Biochemist: A tyrosine at the end of a target strand marks this site. The target is a phage tail assembly chaperone-like domain-containing protein, and the binder is a 91-residue minibinder.

Target sequence: MATVSEAIQALDPNCQFVLYGEPTSAQSFDAAFRLVVGVDDNGTAILESDPKVWQHNGITWALVDRELTNLNNAEPLKLLREERNRRIAETDWWASSDLTMSAERKTYRQALRDITKTYSSLDDVVWPDKPN

Starting binder: DYEITINMGKKALKKATKKVFKEAEKLGYKPKKEEKAEEYYKEKSGIRIRFYPKKNILEFEFDSDDGDLESLSPSELKDLKKFLKAVEKVQ

Predicted complex (target, then binder):
Amino acid sequence: MATVSEAIQALDPNCQFVLYGEPTSAQSFDAAFRLVVGVDDNGTAILESDPKVWQHNGITWALVDRELTNLNNAEPLKLLREERNRRIAETDWWASSDLTMSAERKTYRQALRDITKTYSSLDDVVWPDKPN
Amino acid sequence: DYEITINMGKKALKKATKKVFKEAEKLGYKPKKEEKAEEYYKEKSGIRIRFYPKKNILEFEFDSDDGDLESLSPSELKDLKKFLKAVEKVQ
């Protein structure tokens, strides 16, 4: 699950902030988020607590919440791709000393490369049967 | 678990992190290197301090069973206030 801090970074990679906890609403976001508006010579962050300041800069709970949804939808695909890549790698030795890979083995590897065309998460995936 | 997350400019965050780590050492926290983070911890404390250089994040995580500010002991809350005072002020 994506975090609010990750969503803020996706919306504005240059945003400097302090976030207290994990807000779930516009009201709790405005209570939890503080914009860094300066840093003193000692490295102390100078925080703005007025929501109008960061809202003027385009950082609102509505946009953060939408970005959380976007990131959460993308994370299952990332996990699926990682497992798909692991399964492809298990078969890399098929090409090592034999110059010709069988049609069944090529089809299996292609089905793995295509897995994200049909499935979006590990929870709903049906893996192709691995040939001998 | 509950965390406080600090993200700011890379140079400023390194400065803030050094200040927090020095304060943590004064309070009895010990360093522990992790694969993706530098961590400070203290035995019997629910507070973990982590610096993630790749993410450019300084984090205070509360690693108790209940994992929130209300579950902190008076000693832990005193430590947390010192860490926060070292790295932030509200204008």
């Amino acid at each position: 699950m994506a975090t609010v801090s990750e969503a803020i970074q996706a919306l504005d990679p240059n945003c400097q902030f302090v976030l207290y906890g994990e807000p779930t609403s516009a009201q709790s976001f405005d209570a939890a988020f503080r914009l860094v508006v300066g840093v003193d010579d000692n490295g102390t962050a100078i925080l703005e607590s007025d929501p109008k300041v960061w809202q003027h800069n385009g950082i609102t709970w509505a946009l953060v919440d939408r970005e959380l949804t976007n990131l959460n939808n993308a994370e299952p695909l990332k996990l699926l791709r990682e497992e798909r890549n692991r399964r492809i790698a298990e078969t890399d030795w098929w090409a090592s000393s034999d110059l010709t890979m069988s049609a069944e083995r090529k089809t299996y590897r292609q089905a793995l490369r295509d897995i994200t065309k049909t499935y979006s998460s590990l929870d709903d995936v049906v893996w192709p049967d691995k040939p001998n | 678990d509950y965390e406080i997350t600090i993200n700011m400019g890379k140079k400023a965050l390194k400065k803030a992190t050094k200040k927090v780590f020095k304060e943590a050492e004064k309070l009895g926290y010990k360093p522990k290197k992790e694969e993706k983070a530098e961590e400070y911890y203290k035995e019997k404390s629910g507070i973990r301090i982590r610096f993630y250089p790749k993410k450019n994040i300084l984090e205070f995580e509360f690693d108790s069973d209940d994992g929130d500010l209300e579950s902190l002991s008076p000693s832990e809350l005193k430590d947390l206030k010192k860490f926060l005072k070292a790295v932030e002020k509200v204008q």

Structural biologist: That is target Tyr20. The binder's first strand pairs with the strand carrying it, while the binder's tail runs along target Ala45 to Leu47. Every structure and binding outcome here is computed, not measured.

Biochemist: The first trial edits the binder with Ile4Leu + Asn7Arg. What do the original residues touch?

Structural biologist: Ile4 rests on target Tyr20, and Asn7 lies against target Phe17, pairing with its backbone. The variant is a much poorer predicted binder, with no reliable placement on the target. Either the altered branching or the long arginine could upset the strand pairing.

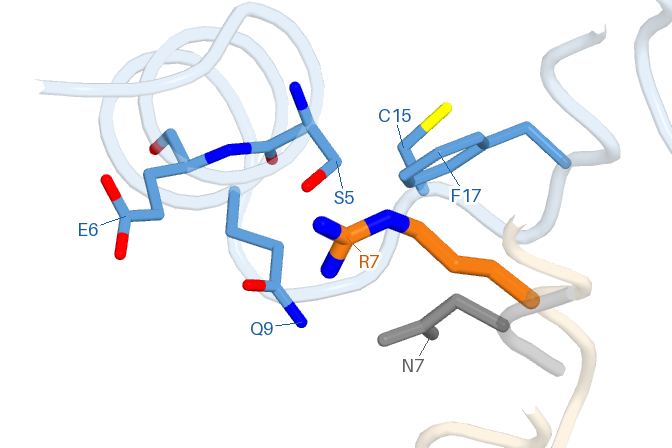
Asn7Arg, overlaid on the earlier pose near target Gln9, Cys15 and Phe17, with the old side chain gray, the new one orange and target residues blue. Here and below, any dashes link polar atoms that lie close in one sampled model; the text counts only contacts that most of the models share.

Biochemist: What about Glu3Trp + Asn7Ser?

Structural biologist: Glu3 makes a backbone hydrogen bond with target Gly21, as Asn7 does with target Phe17. This pair gives a much better predicted binder and becomes the parent, the design that further edits build on. Both bonds persist, and Trp3 meets target Glu22. Binder Lys55 and Ile57 now reach Glu6 and Gln9 on the target's helix. A small serine may allow closer seating, though the tryptophan could also be responsible.

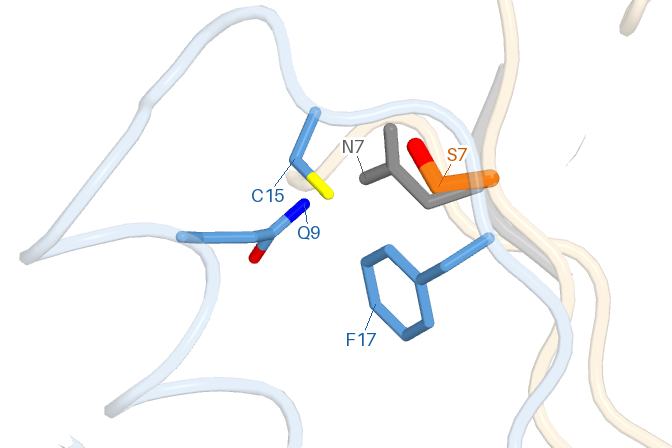
Asn7Ser beside target Gln9, Cys15 and Phe17.

Biochemist: And Ile4Tyr + Lys15Thr?

Structural biologist: Ile4 sits on target Tyr20, while Lys15, in the binder's first helix, bonds to the backbone of target Asp41 and touches Asn42. The result is a far poorer predicted binder. Tyr4 adds contact with target Val18, but Thr15 only grazes target Gly43. The ring may fit badly, or threonine may be too short for that loop.

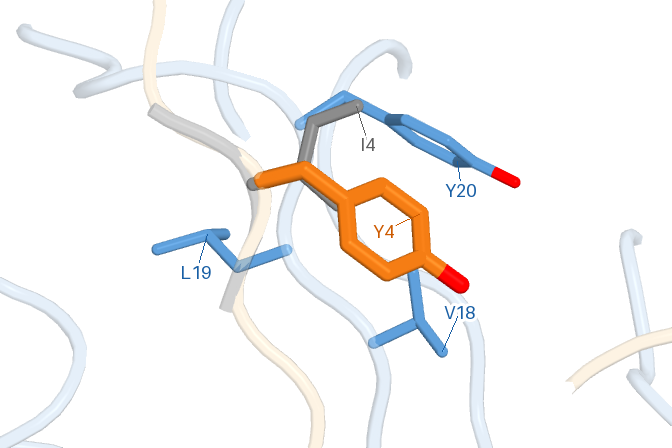
Ile4Tyr with target Val18, Leu19 and Tyr20.

Biochemist: How does Ile4Arg + Lys89Pro fare?

Structural biologist: Ile4 covers target Tyr20. Lys89 forms a salt bridge with target Asp40 and backbone bonds with target Ala45 and Leu47. This is a much poorer predicted binder, and its pose is uncertain. Proline lacks the amide hydrogen used in strand pairing, and arginine brings charge to a hydrophobic contact, so both are suspect.

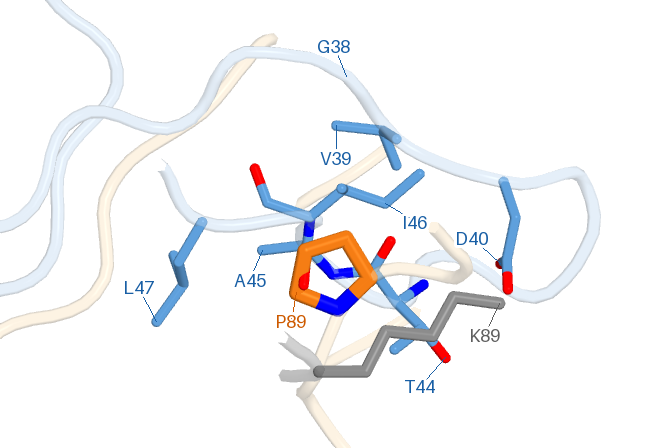
Lys89Pro, overlaid on the earlier pose near target Asp40 and Thr44 to Leu47.

Biochemist: What happens with Ile57Val + Glu88Lys?

Structural biologist: Ile57 leans on target Gln9, and Glu88 hydrogen-bonds to target Tyr20 while touching Leu47. Together the edits make a far poorer predicted binder. Lys88 keeps those contacts, but Val57 hardly reaches target Gln9. Shortening or charge reversal might be the cost, although the contacts change little for so large a drop.

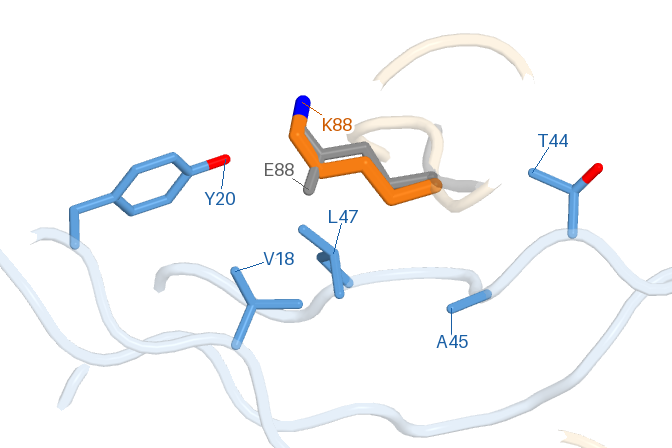
Glu88Lys among target Val18, Tyr20 and Leu47.

Biochemist: And Phe62Ile alone?

Structural biologist: Phe62 lies in a binder strand, with no lasting target contact. The variant is a better predicted binder and takes over as parent. Ile62 makes no steady contact either, so the interface offers no explanation. Packing within the binder is one possibility.

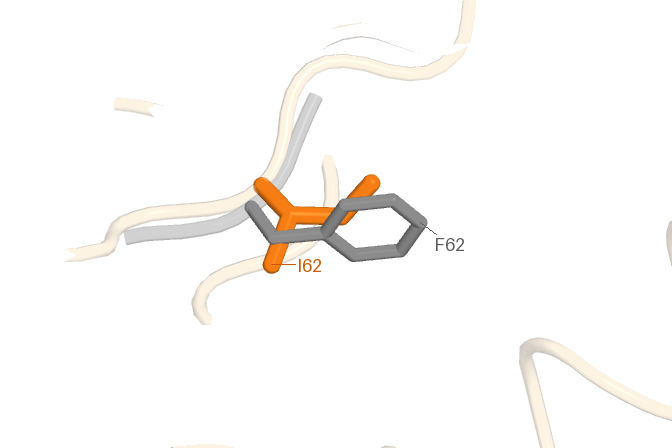
Phe62Ile, with no target residue near enough to be drawn.

Biochemist: What does Tyr2Asp do?

Structural biologist: Tyr2 lies over target Tyr20 and Gly21, bonding to the glycine's backbone. Aspartate there makes a poorer predicted binder. It holds no steady contact, which suggests that the ring helps secure this end of the strand.

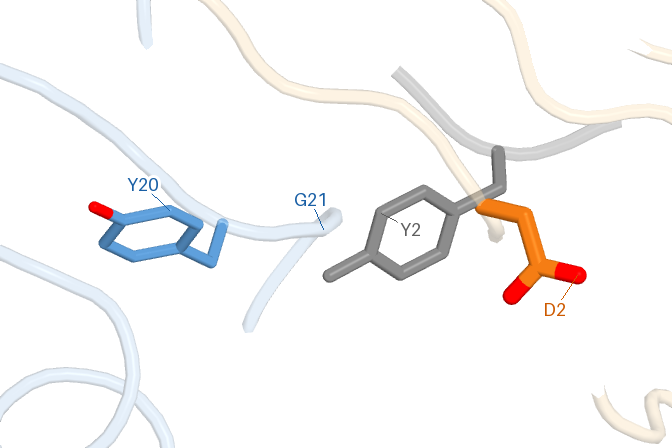
Tyr2Asp near target Tyr20 and Gly21.

Biochemist: How about Glu88His + Lys89Leu?

Structural biologist: Glu88 touches target Tyr20 and Leu47, and Lys89 pairs with target Asp40. This too is a poorer predicted binder. His88 now bonds with the backbone of target Ala45, and Leu89 moves onto target Val18 and Leu47. The tail appears to slip by one residue, perhaps to bury the leucine, and the salt bridge goes.

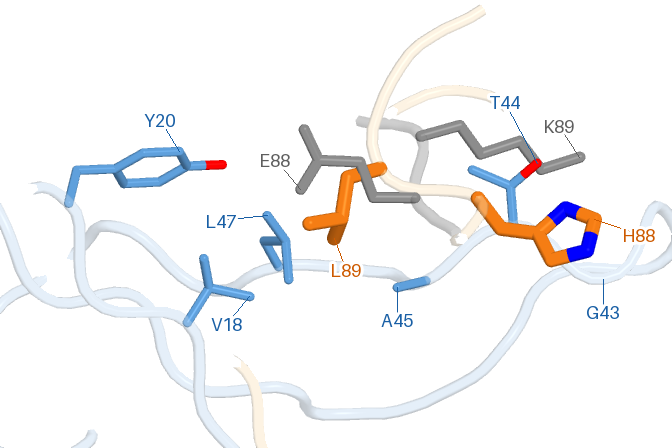
Lys89Leu and Glu88His near target Val18, Ala45 and Leu47, with the old binder overlaid on the new pose.

Biochemist: And Ala16Phe + Asn56Tyr?

Structural biologist: Ala16 just brushes target Gly43, as Asn56 does target Gln9. With both enlarged, the design is a poorer predicted binder. Neither ring gains real contact, while binder Met8, Lys15 and Lys19 lose contacts with target Ala45, Gly43 and Thr44, respectively. The bulk may disturb neighbouring residues.

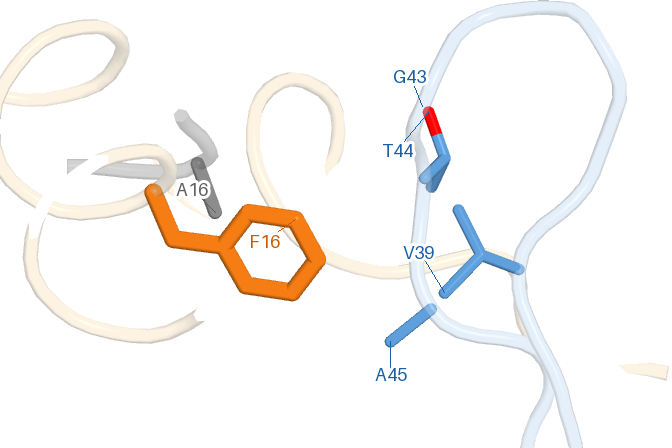
Ala16Phe near target Val39, Gly43, Thr44 and Ala45.

Biochemist: What comes of Met8His?

Structural biologist: Met8, just past the first strand, nestles against target Gln16 and Ala45. This single edit yields a much poorer predicted binder. His8 hydrogen-bonds to target Gln16, but the pose shifts and binder Gly9 loses its bond to that residue. A flexible, nonpolar chain probably fills this space better than a polar ring.

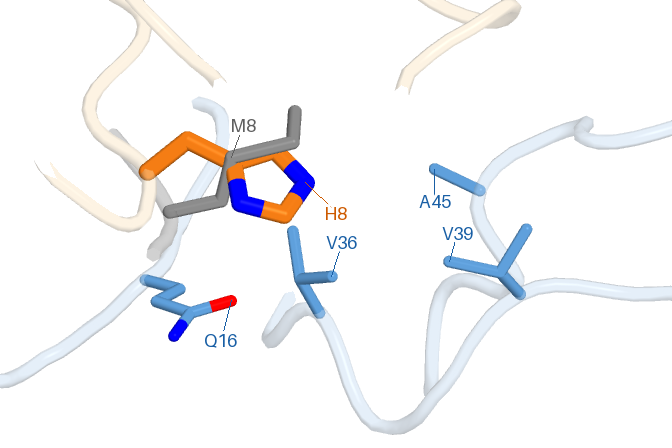
Met8His amid target Gln16, Val36, Val39 and Ala45.

Biochemist: Then Ala16Gly + Lys19Arg?

Structural biologist: Ala16 skims target Gly43, and Lys19 hydrogen-bonds to target Thr44 and the backbone of Asn42. The variant is a comparable predicted binder, so the parent stays. Neither new residue keeps a steady contact. The pose shifts, and new tail contacts with target Val39, Asn42 and Ala45 may compensate.

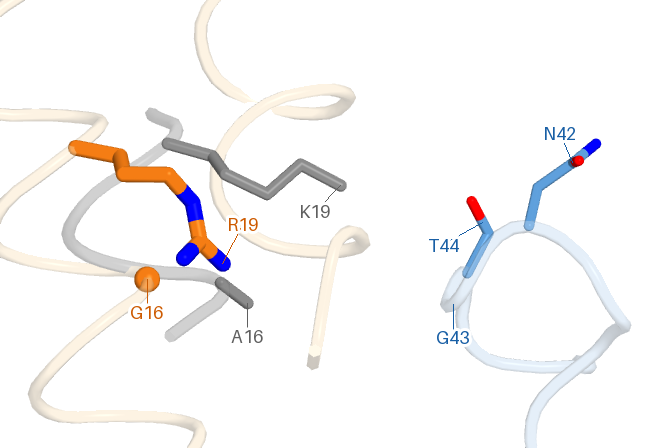
Lys19Arg and Ala16Gly by target Asn42, Gly43 and Thr44.

Biochemist: What about Tyr2Phe + Lys89Ile?

Structural biologist: Tyr2 bonds to the backbone of target Gly21, and Lys89 bridges to target Asp40. Out comes a far poorer predicted binder. Phe2 still covers target Tyr20 and Gly21 but loses the hydrogen bond. The pose shifts, with Ile89 on target Val18. As with leucine, a hydrophobic residue at 89 may pull the tail out of register.

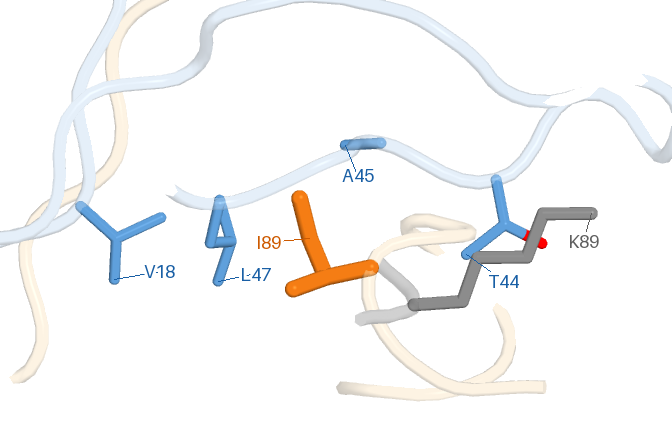
Lys89Ile near target Val18, Thr44, Ala45 and Leu47, with the old binder overlaid on the new pose.

Biochemist: And Ile4Met + Val87Leu?

Structural biologist: Ile4 contacts target Tyr20, and Val87 pairs with the backbone of target Ala45. The combination is a much poorer predicted binder. Leu87 keeps that bond and Met4 adds target Val18, though binder Met8 leaves target Ala45. Isoleucine's branching near the backbone favors strands, which may matter more than extra contact, but Val87Leu could share the blame.

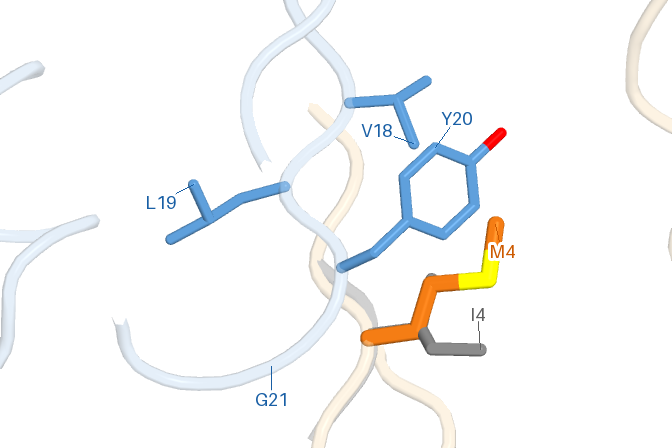
Ile4Met alongside target Val18 to Gly21.

Biochemist: How does Ile4Tyr + Lys55Ile turn out?

Structural biologist: Ile4 lies on target Tyr20, while Lys55 forms a salt bridge with target Glu6 and a backbone bond to target Gln9. It is a far poorer predicted binder, without a dependable pose. Isoleucine cannot supply the charge, and Ile4Tyr also featured in an earlier large drop, so either could be the cause.

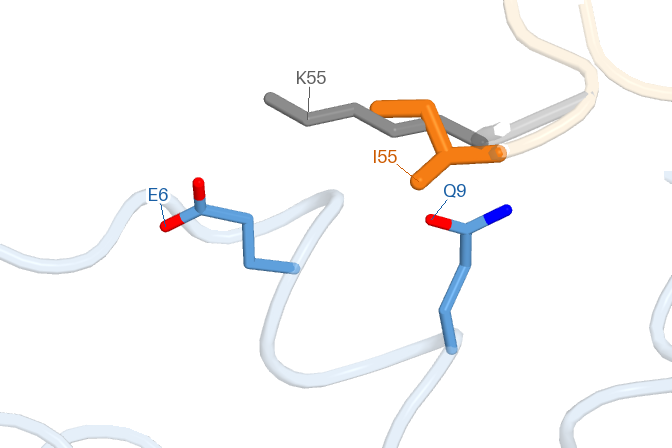
Lys55Ile, overlaid on the earlier pose near target Glu6 and Gln9.

Biochemist: What of Tyr2Ser + Ser7Leu?

Structural biologist: Tyr2 covers target Tyr20 and Gly21, and Ser7 pairs with target Phe17. Again the variant is a much poorer predicted binder with no trustworthy pose. Serine gives up the ring, and leucine, like arginine before it, may be too large at position 7.

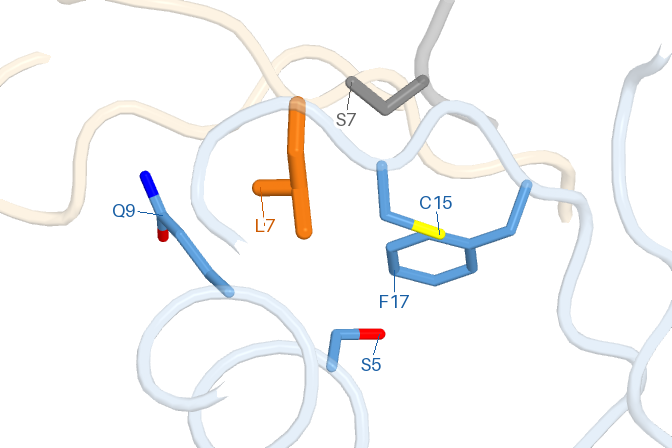
Ser7Leu near target Ser5, Gln9, Cys15 and Phe17.

Biochemist: And Lys19Asn by itself?

Structural biologist: Lys19 reaches target Asn42 and Thr44. Shortening it produces a poorer predicted binder. Asn19 loses both, the pose shifts, and binder Val87 unpairs from target Ala45. The arginine variant lost those lysine contacts without a net cost, so how the complex resettles may matter more than the bonds themselves.

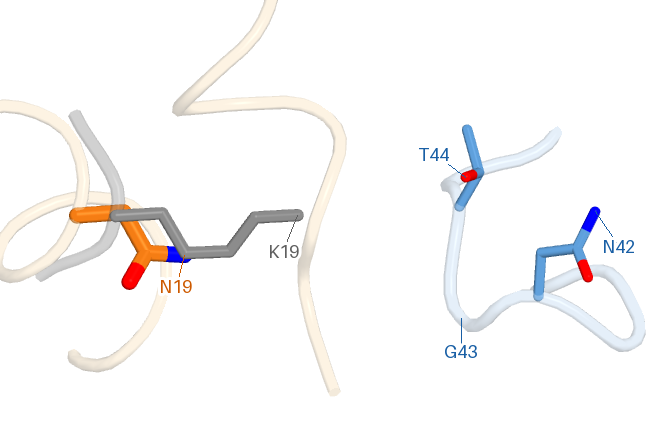
Lys19Asn by target Asn42, Gly43 and Thr44.

Biochemist: What follows from Gly9His + Glu88Ile?

Structural biologist: Gly9 offers only a backbone bond to target Gln16, and Glu88 touches target Tyr20 and Leu47. This variant is a better predicted binder and becomes the parent. His9 keeps the backbone bond, adding packing and further hydrogen bonding with target Gln16. Ile88 settles on target Val18 and Leu47, and binder Met8 gains target Val36. Both edits plausibly suit their surroundings, one polar and one hydrophobic, and their shares cannot be separated.

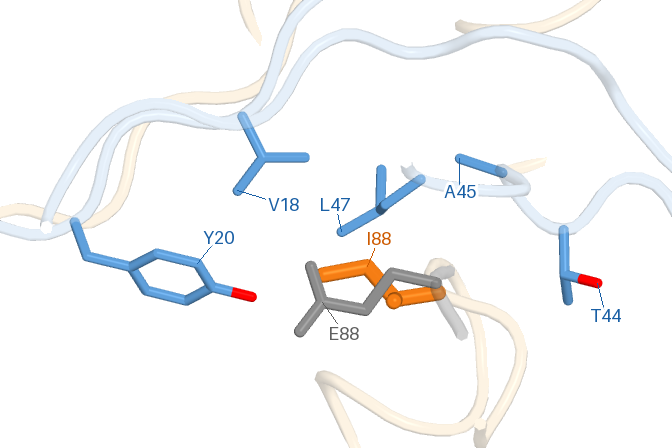
Glu88Ile among target Val18, Tyr20 and Leu47.

Biochemist: And Lys89Asn?

Structural biologist: Lys89 has its salt bridge to target Asp40 and its backbone bond to target Ala45. The variant is about as good a predicted binder as the parent, which is retained. Asn89 hydrogen-bonds to target Asp40, touches Ile46 and keeps the backbone pairing, although binder Met8 and His9 lose contacts with target Gln16. A neutral polar partner seems sufficient at 89.

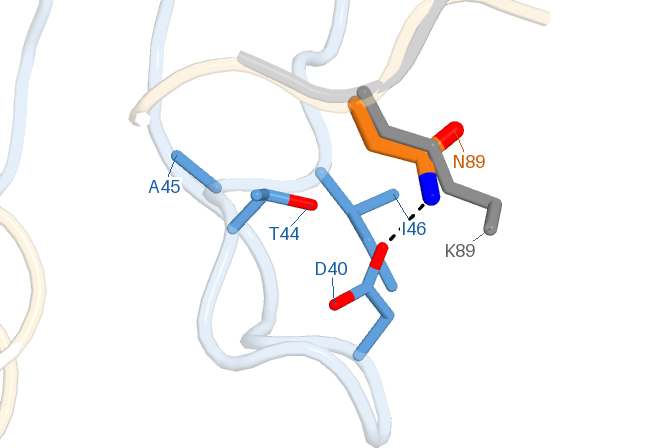
Lys89Asn with target Asp40, Thr44, Ala45 and Ile46.

Biochemist: What about Trp3Phe + Ala12Val?

Structural biologist: Trp3 now engages only through its backbone, at target Gly21, and Ala12 scarcely meets target Val39. This is neither a better nor a poorer predicted binder, and the parent stands. Phe3 keeps the bond, and Val12 rests on target Val39. Both positions seem to tolerate these modest changes.

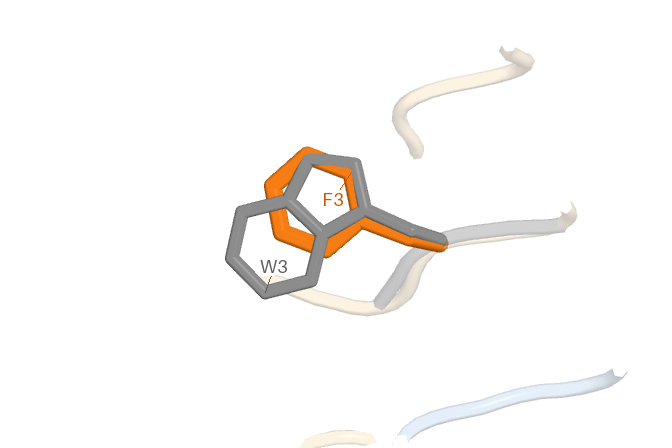
Trp3Phe, with no target residue close enough to appear.

Biochemist: Which design is best overall?

Structural biologist: The one carrying Glu3Trp + Asn7Ser + Gly9His + Phe62Ile + Glu88Ile. It is a much better predicted binder than the start, with a confidently modelled interface.

Final binder: DYWITISMHKKALKKATKKVFKEAEKLGYKPKKEEKAEEYYKEKSGIRIRFYPKKNILEFEIDSDDGDLESLSPSELKDLKKFLKAVIKVQ

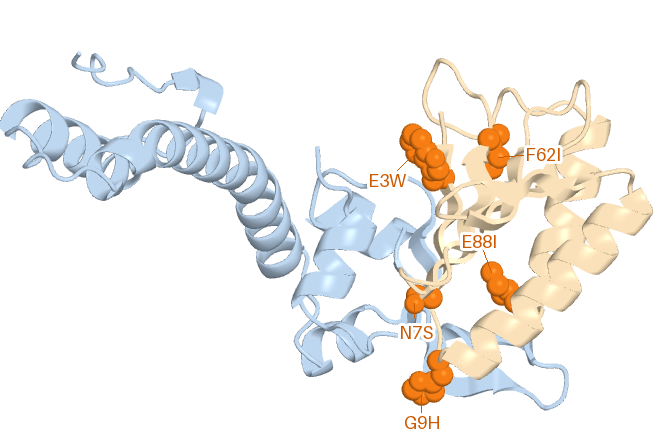
The final complex, with the target pale blue, the binder pale orange and side chains that differ from the start as orange spheres.

Biochemist: So what does this target want from a binder?

Structural biologist: The predictions favor a strand paired along target Phe17 to Gly21 and a tail anchored at target Ala45. On the binder, they favor tyrosine at 2, isoleucine at 4, a small residue at 7 and methionine at 8, although positions 4 and 7 change only alongside other edits. The best model also has histidine at 9 against target Gln16, lysines at 15 and 19 by the target's Asn42 loop, and Lys55 and Ile57 against the target's helix. Isoleucine at 62 helps without steady target contact.

In the tail, they favor a hydrophobic residue at 88 for target Val18 and Leu47, followed by lysine or asparagine for target Asp40. They argue against bulk at 7, replacing Ile4, aspartate at 2, histidine at 8, asparagine at 19, and proline or hydrophobic side chains at 89.